The target, a bacterial peptidoglycan binding-like domain-containing protein, has this sequence: MKQSELKLVQSALKSKGYYSGGVDGLSGPKTRAAVHQFLSDNSGQLSAEHWTDWNNARKRVAALQLLALHNQLDVGPVDGLHGPQTESAATLLQQLLTQGAIARQFSDITPVRENPHQFPLENEAELNAFYGQPGSIELVRVECPWLLRLDWDLSTTTRMIAIHEKLSDSLVKVLDEVYQHYGDAGIQQHGLNRYGGSYNHRKKRGSATAWSTHAWGIAIDWFPSQNKLSWRSDRASLADPALDFWWQSWEREGWLSLGRSEDRDWMHVQAAKR

The starting design is a 72-residue minibinder: MRRVRREEDLFPDEANAEQDIAFLLGKEPLAIYRRLKAQGLFSSPAEFYRANRALGSSTEAAYLAYFRRKKQ

A model of the two together, with the target as the first chain:
């Protein structure tokens, strides 16, 4: 059992009135007594009548399993045997007890699949045909309803987003819907005012030949510091269910979230299909 | 107030040019802009913007060559 898992057991048993000691992740006499009493009071939920013969390590694992079971998490038998199912349940239990909610799995995310503006596939030929070539595209500045801060320099601010001229009406519509839904407080709470960039005439990271979609002025990065390239939905801040309206506002207009479609690069949204 | 502004209006105030370069082009082009402006290689932020559009993500040496060619 990890020290963090034992801290979780101690904290939960303290809240239930079984444990009065420090939440230190160390198994002392008070922790052993609390675990024993908790198992005893719930012995009908244990997988064996002889649980009192289990060593202290096995009893601690059984307490963790029982806490997970009491929080409606799947643990299989409450037998004090630490396996993959117990590891998964402990992770979910920790999220529930420290954050008040279990993080949604990526498999539960269903992007809106619409393309009302017939945005092209992400390949150079189709992007060039629809938008023009990198370096010769026409950019405009779209006014954002809220103040943007550079995520790498928070003292630098603007309300203007540079984007391909063909996307101006769609971007205005998305930003207006987002602002109406979240307001200034929601925008700040979710870091939607943390700007990463839009136009960038460069190749994709790790490629010598493929242009970034930013090179056509059709992609925008949002809140990069909390949505780094390799981060998945269990870590990226924009994967939170509270941001479903944010992503759906883009998706209804035909923009693609790489986070929602591929569980990576959650900062990135683009007006091109994959 | 207009919600969409044309490209020719990208630098309405030279006092804000670095902020505009940062938001339009990003961190690395801003650093190059500052160094080359200090050397007197261009007279306006719009000139640097056009060089970035032509060269893309390039080295400082590439921008130096671009501006030196333009002066000839």
């Amino acid at each position: 059992m990890k020290q963090s898992e034992l801290k979780l057991v101690q904290s939960a048993l303290k809240s239930k009135g079984y444990y009065s000691g420090g939440v230190d992740g160390l198994s002392g006499p008070k922790t052993r007594a609390a675990v024993h009493q908790f198992l005893s009071d719930n012995s009908g939920q244990l997988s064996a009548e002889h649980w009192t013969d289990w060593n202290n390590a096995r009893k601690r694992v059984a307490a963790l399993q029982l806490l997970a079971l009491h929080n409606q998490l799947d643990v299989g038998p409450v037998d004090g045997l630490h396996g993959p199912q117990t590891e998964s349940a402990a992770t979910l239990l920790q999220q529930l007890l420290t954050q008040g909610a279990i993080a949604r799995q990526f498999s539960d995310i269903t992007p809106v699949r619409e393309n009302p503006h017939q945005f092209p596939l992400e390949n150079e030929a189709e992007l060039n045909a629809f938008y023009g070539q990198p370096g010769s595209i026409e950019l405009v500045r779209v006014e954002c309803p809220w103040l943007l801060r550079l995520d790498w320099d928070l003292s630098t601010t603007t309300r203007m987003i540079a984007i391909h001229e063909k996307l101006s009406d769609s971007l205005v519509k998305v930003l207006d819907e987002v602002y109406q839904h979240y307001g200034d407080a929601g925008i700040q709470q979710h870091g939607l005012n943390r700007y990463g960039g839009s136009y960038n005439h460069r190749k994709k990271r790790g490629s010598a030949t493929a242009w970034s979609t930013h090179a056509w002025g059709i992609a925008i990065d949002w809140f990069p510091s909390q949505n780094k390239l390799s981060w998945r939905s269990d870590r990226a801040s924009l994967a939170d269910p509270a941001l479903d309206f944010w992503w759906q506002s883009w998706e209804r207009e035909g923009w693609l979230s790489l986070g929602r479609s591929e569980d990576r690069d959650w900062m990135h949204v683009q007006a091109a299909k994959r | 107030m207009r919600r969409v502004r044309r490209e020719e209006d990208l630098f309405p105030d030279e006092a804000n040019a670095e902020q505009d370069i940062a938001f339009l082009l990003g961190k690395e082009p801003l650093a190059i802009y500052r160094r080359l402006k200090a050397q007197g290689l261009f007279s306006s932020p719009a000139e640097f913007y056009r060089a970035n559009r032509a060269l893309g993500s390039s080295t400082e040496a590439a921008y130096l060559a671009y501006f030196r060619r333009k002066k000839q």

At one end of the site, the binder's N-terminal loop runs along the target strand containing Val140, Arg141 and Glu143. The binder's first helix lies against target loops bearing Leu150, Trp152, Thr156 to Thr158 and Tyr195, while its third helix and the following loop reach the target's Ile137, Tyr199 and His201. All structures and binding effects described here are predictions from a model, not experimental findings. Every change is made in the binder, and each variant is compared with the current lead, initially the starting design.

The first variant changes arginine 5 to leucine and phenylalanine 23 to arginine, and is predicted to be severely damaging. In the lead, Arg5 pairs its backbone with the target's Arg141, and Phe23 nestles among the target's Leu150, Thr156 to Thr158 and Tyr195. The variant cannot be placed reliably, so its contacts are unknown. Burying a charge where the ring sat is probably costly, though either change could be responsible.

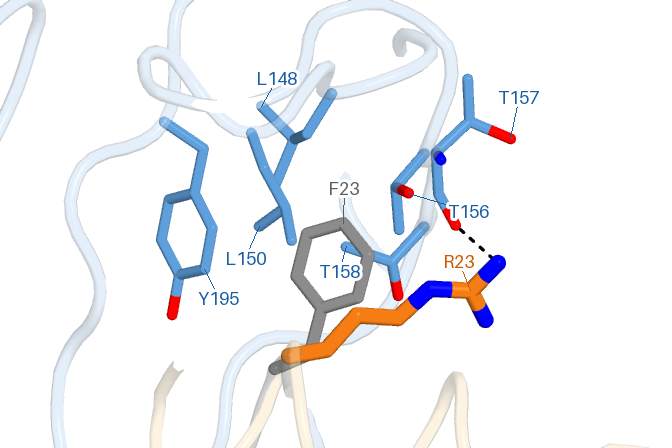
Phenylalanine 23 to arginine near the target's Leu150, Thr156 to Thr158 and Tyr195, with the old side chain gray, the new one orange and target residues blue. Dashes in these pictures mark polar contacts in a single prediction; a bond that most other predictions lack is treated as absent in the text.

Changing leucine 25 to phenylalanine and lysine 27 to proline makes binding less likely, by the model. Leu25 normally rests on the target's Tyr199 and Lys27 on its Trp152. No dependable pose emerges. Proline lacks a backbone NH and may disturb the second helix, while phenylalanine may crowd Tyr199.

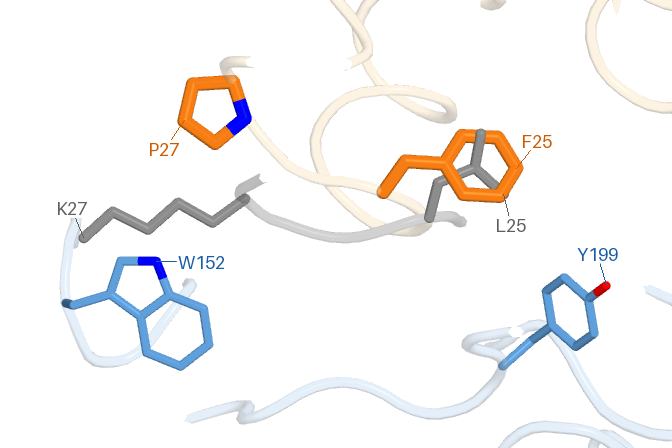
Leucine 25 to phenylalanine and lysine 27 to proline, with the target's Trp152 and Tyr199.

For valine 4 to glutamine with arginine 5 to phenylalanine, the predicted effect is negative. The lead's Val4 fits against the target's Val140 and Ser168, and Arg5 lies over its Met160. The new pose is uncertain, but a longer, polar glutamine may suit the valine's spot poorly, and valine also favors the extended backbone needed for strand pairing.

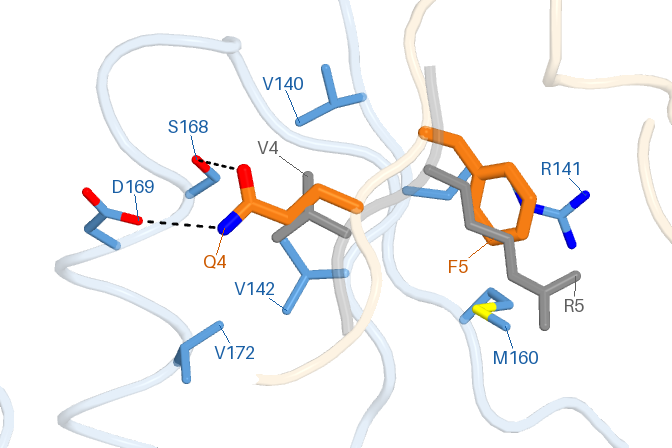
Valine 4 to glutamine and arginine 5 to phenylalanine, near the target's Val140, Arg141, Met160 and Ser168.

Glutamate 7 to glutamine, together with phenylalanine 23 to lysine, is predicted to destabilize the complex. The model settles on no clear arrangement. Glu7 only grazes the target's Glu138 and Leu139, so the likelier cause is replacing the well-enclosed Phe23 ring with a flexible, charged chain.

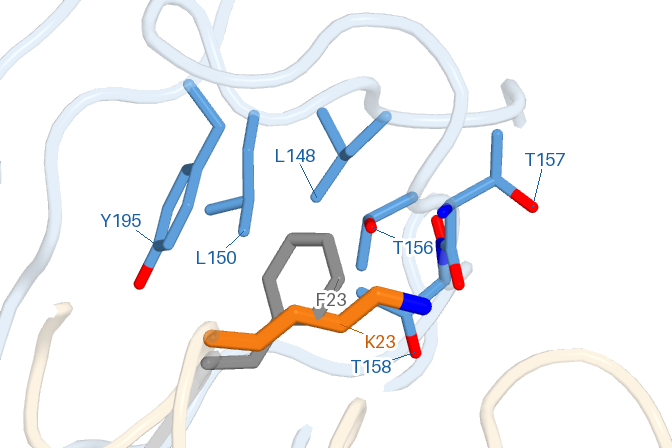
Phenylalanine 23 to lysine, with the variant laid onto the earlier design's pose near the target's Leu150, Thr156 to Thr158 and Tyr195.

With glycine 26 to alanine and leucine 55 to tyrosine, the design is less likely to bind, by the model, and its placement is unclear. The original residues merely brush the target's Trp152 and His201, respectively, so contacts do not explain the result. Gly26 links the first two helices and may allow a turn that alanine resists.

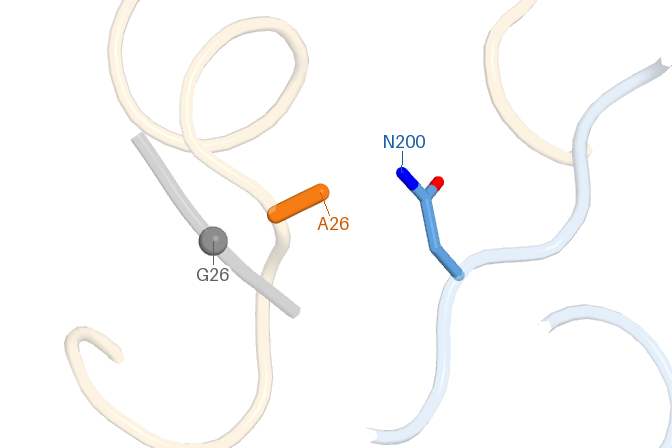
Glycine 26 to alanine, beside the target's Asn200.

The next variant combines arginine 3 to leucine, aspartate 20 to tyrosine, phenylalanine 23 to tyrosine and glycine 56 to alanine. Its predicted effect is strongly negative, and no reliable complex results. Leucine cannot keep Arg3's salt bridge to the target's Asp176, nor tyrosine Asp20's bridge to its Arg141. Tyr23 also adds a hydroxyl that may lack room or a partner, whereas Gly56 had little contact to lose. The blame cannot be divided among them.

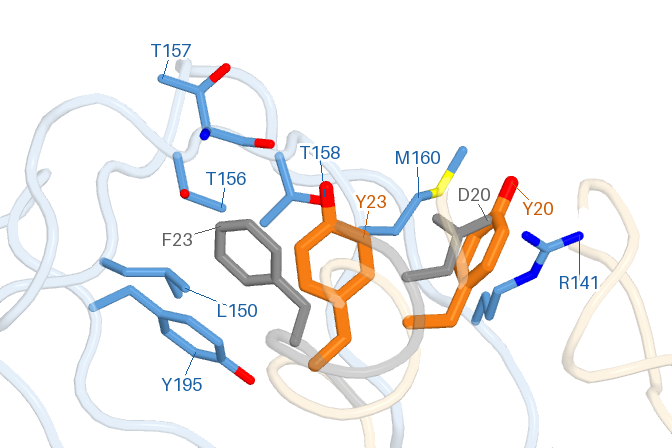
Aspartate 20 to tyrosine and phenylalanine 23 to tyrosine, with the target's Arg141, Leu150, Thr156 to Thr158 and Tyr195.

Arginine 53 to tryptophan plus serine 57 to lysine is predicted to destabilize the complex greatly. The lead's Arg53 hydrogen-bonds to the target's Tyr199 and the backbone of its Ile137, while Ser57 pairs backbones with its His201. The variant's pose is unresolved. Rigid tryptophan probably cannot reproduce arginine's bonding, and Lys57 would bring positive charge near the target's Arg202.

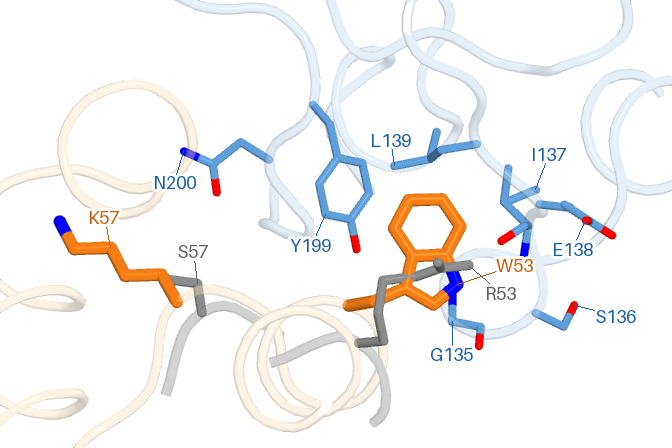
Arginine 53 to tryptophan and serine 57 to lysine, with the target's Gly135 to Leu139, Tyr199 and Asn200.

Changing phenylalanine 23 to aspartate and leucine 55 to alanine is predicted to be highly damaging, again without a trustworthy pose. Leu55 is peripheral in the lead, so suspicion falls on Asp23, which is too short to fill the ring's space and costly to strip of water.

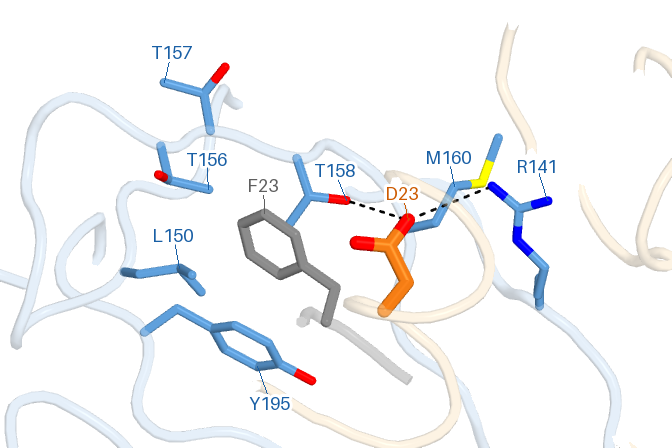
Phenylalanine 23 to aspartate, near the target's Leu150, Thr156 to Thr158 and Tyr195.

Leucine 30 to tyrosine with glycine 56 to serine is predicted to be highly advantageous. Leu30 hardly reached the target's Trp152, but Tyr30 packs against it, plausibly because a broad ring complements the indole. Ser56 only skims the target's Lys203 and Trp211. Elsewhere, the binder's Pro12 meets the target's Arg141, Ala22 meets Leu150, and Leu24 gains a backbone hydrogen bond with Ser198, although the binder's Ser57 lets go of His201 and Arg202. The gain may reflect this wider resettling as much as either side chain. Both changes enter the current lead.

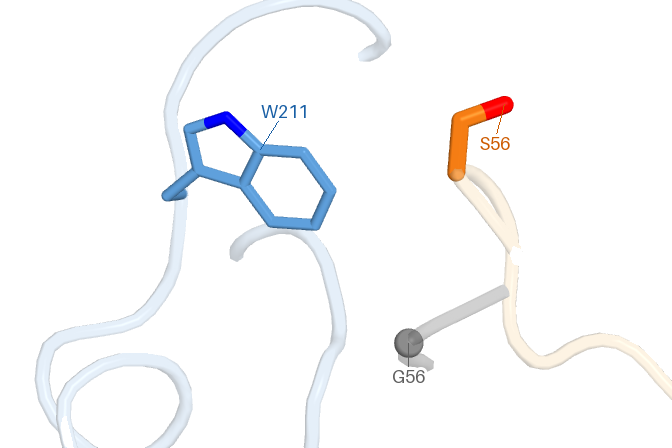
Glycine 56 to serine near the target's Trp211, with the old binder laid onto the new pose.

A variant with arginine 2 to phenylalanine, arginine 6 to valine, alanine 22 to leucine and serine 56 to valine is far less likely to bind, by the model. In this lead, Arg2 forms a salt bridge with the target's Asp176 and hydrogen-bonds to the backbone of its Glu143; a phenylalanine side chain can do neither. Leucine may also overfill Ala22's place against the target's Leu150 and Trp152. Arg6 and Ser56 touch only lightly. With no firm pose, these explanations remain tentative.

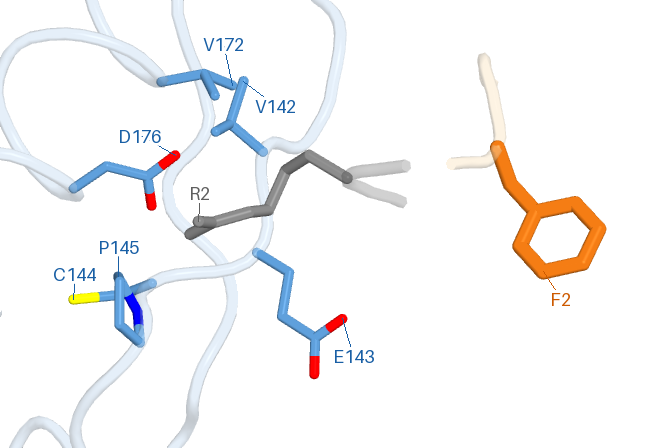
Arginine 2 to phenylalanine, with the variant laid onto the earlier design's pose near the target's Glu143, Pro145 and Asp176.

Lysine 27 to tyrosine, proline 29 to glycine, leucine 55 to glutamine and lysine 70 to leucine are together predicted to stabilize the complex. Their own contacts explain little: Tyr27 still lies on the target's Trp152, Gly29 still brushes its Asn200, Gln55 keeps a backbone hydrogen bond to its His201, and position 70 remains without a steady partner. The binder's Leu25, however, shifts from the target's Tyr199 to Asn200, packing there and hydrogen-bonding through its backbone. Glycine's flexibility might permit that adjustment. This variant becomes the current lead.

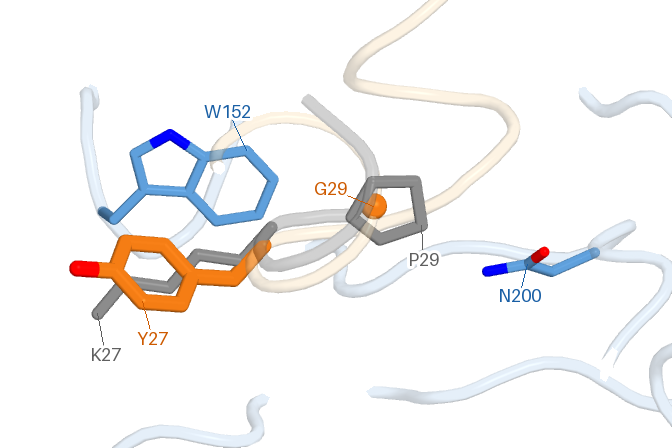
Lysine 27 to tyrosine and proline 29 to glycine, with the target's Trp152 and Asn200.

For valine 4 to methionine, phenylalanine 23 to tyrosine, glycine 29 to leucine and serine 58 to lysine, the predicted effect is sharply negative, and the binder's position becomes uncertain. The lead's Phe23 now also touches the target's Leu148 and Arg149, so even an added hydroxyl may be too much. Methionine could overfill Val4's spot, leucine could crowd the target's Asn200, and Lys58 could repel its Arg202, against which Ser58 rests.

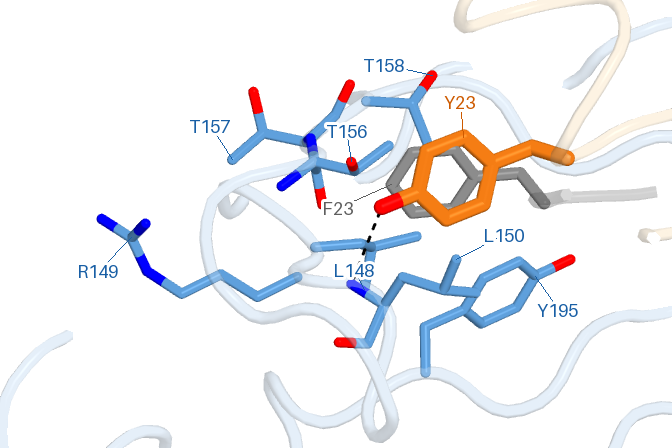
Phenylalanine 23 to tyrosine, among the target's Leu148 to Leu150, Thr156 to Thr158 and Tyr195.

Glutamine 19 to arginine, with tyrosine 27 back to lysine, is predicted to be advantageous. Gln19 lay against the target's Thr156; the longer Arg19 also reaches Thr158 and hydrogen-bonds to the backbone of Thr157, a plausible source of the gain. Lys27 still packs on the target's Trp152, so that contact needs no ring at this position. The binder loses Ala22's contact with Trp152 and Leu25's hydrogen bond to Asn200, yet both changes are carried into the current lead.

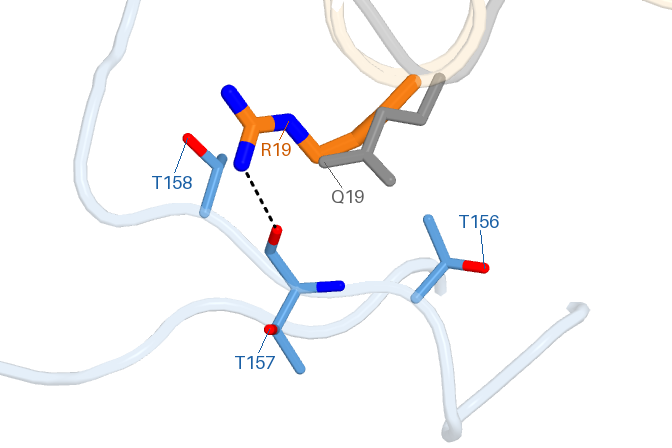
Glutamine 19 to arginine, beside the target's Thr156, Thr157 and Thr158.

Changing arginine 5 to tyrosine and arginine 53 to methionine makes binding much less likely, by the model. Tyr5 preserves the backbone pairing with the target's Arg141 and the packing on Met160, and even removes a close like charge. Met53 keeps its contacts with the target's Tyr199 and His201 and leans on Gly135, but loses arginine's hydrogen bonds to the Gly135 and Ile137 backbone. That loss is the likelier cause, although the binder's Leu10 also slips off the target's Leu139.

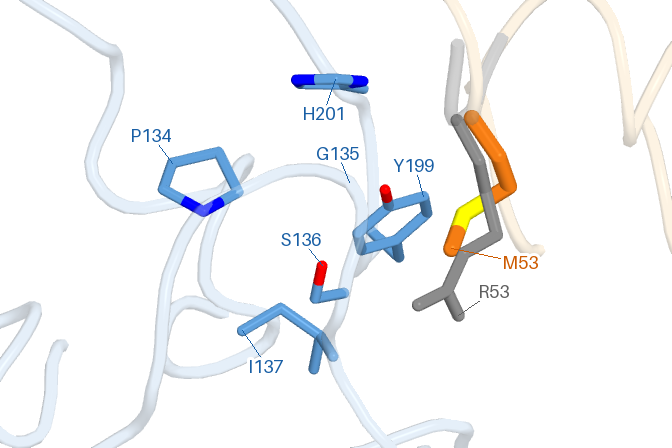
Arginine 53 to methionine, with the target's Pro134 to Ile137, Tyr199 and His201.

The best design is therefore the one carrying Arg19, Gly29, Tyr30, Gln55, Ser56 and Leu70. The model places it with confidence and predicts it to be far more likely to bind than the start: MRRVRREEDLFPDEANAERDIAFLLGKEGYAIYRRLKAQGLFSSPAEFYRANRAQSSSTEAAYLAYFRRLKQ

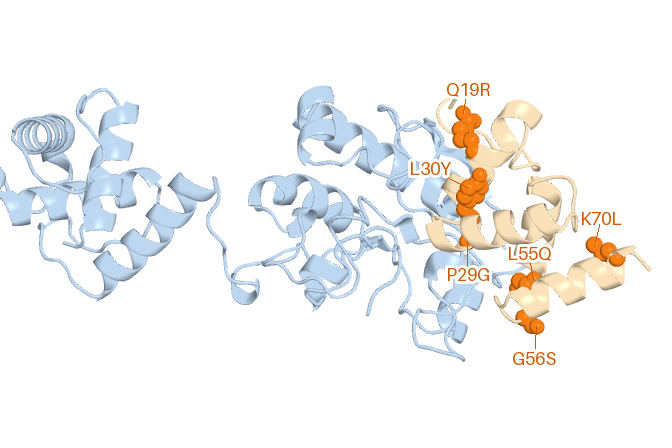
The whole final complex, with the target pale blue, the binder pale orange and side chains that differ from the start as orange spheres.

The predictions favor an extended N-terminal segment that pairs backbones with the target's Arg141 and Glu143, with arginine near Asp176, compact valine at binder position 4 and arginine retained at 5. In the middle, they favor phenylalanine at 23 in the hollow around the target's Leu150 and Tyr195, small alanine at 22, arginine at 19 reaching the threonine loop, and tyrosine at 30 alongside lysine at 27 on the target's Trp152. At the far end, they favor the binder's Leu24 and Leu25 against the target's Ser198 to Asn200, and arginine at 53 donating hydrogen bonds to the Gly135 and Ile137 backbone.

They argue against charge or an added hydroxyl at binder position 23, nonpolar replacements for the hydrogen-bonding arginines, proline at 27 and lysine near the target's Arg202. Since no change is tested alone, each preference is an inference from combined changes.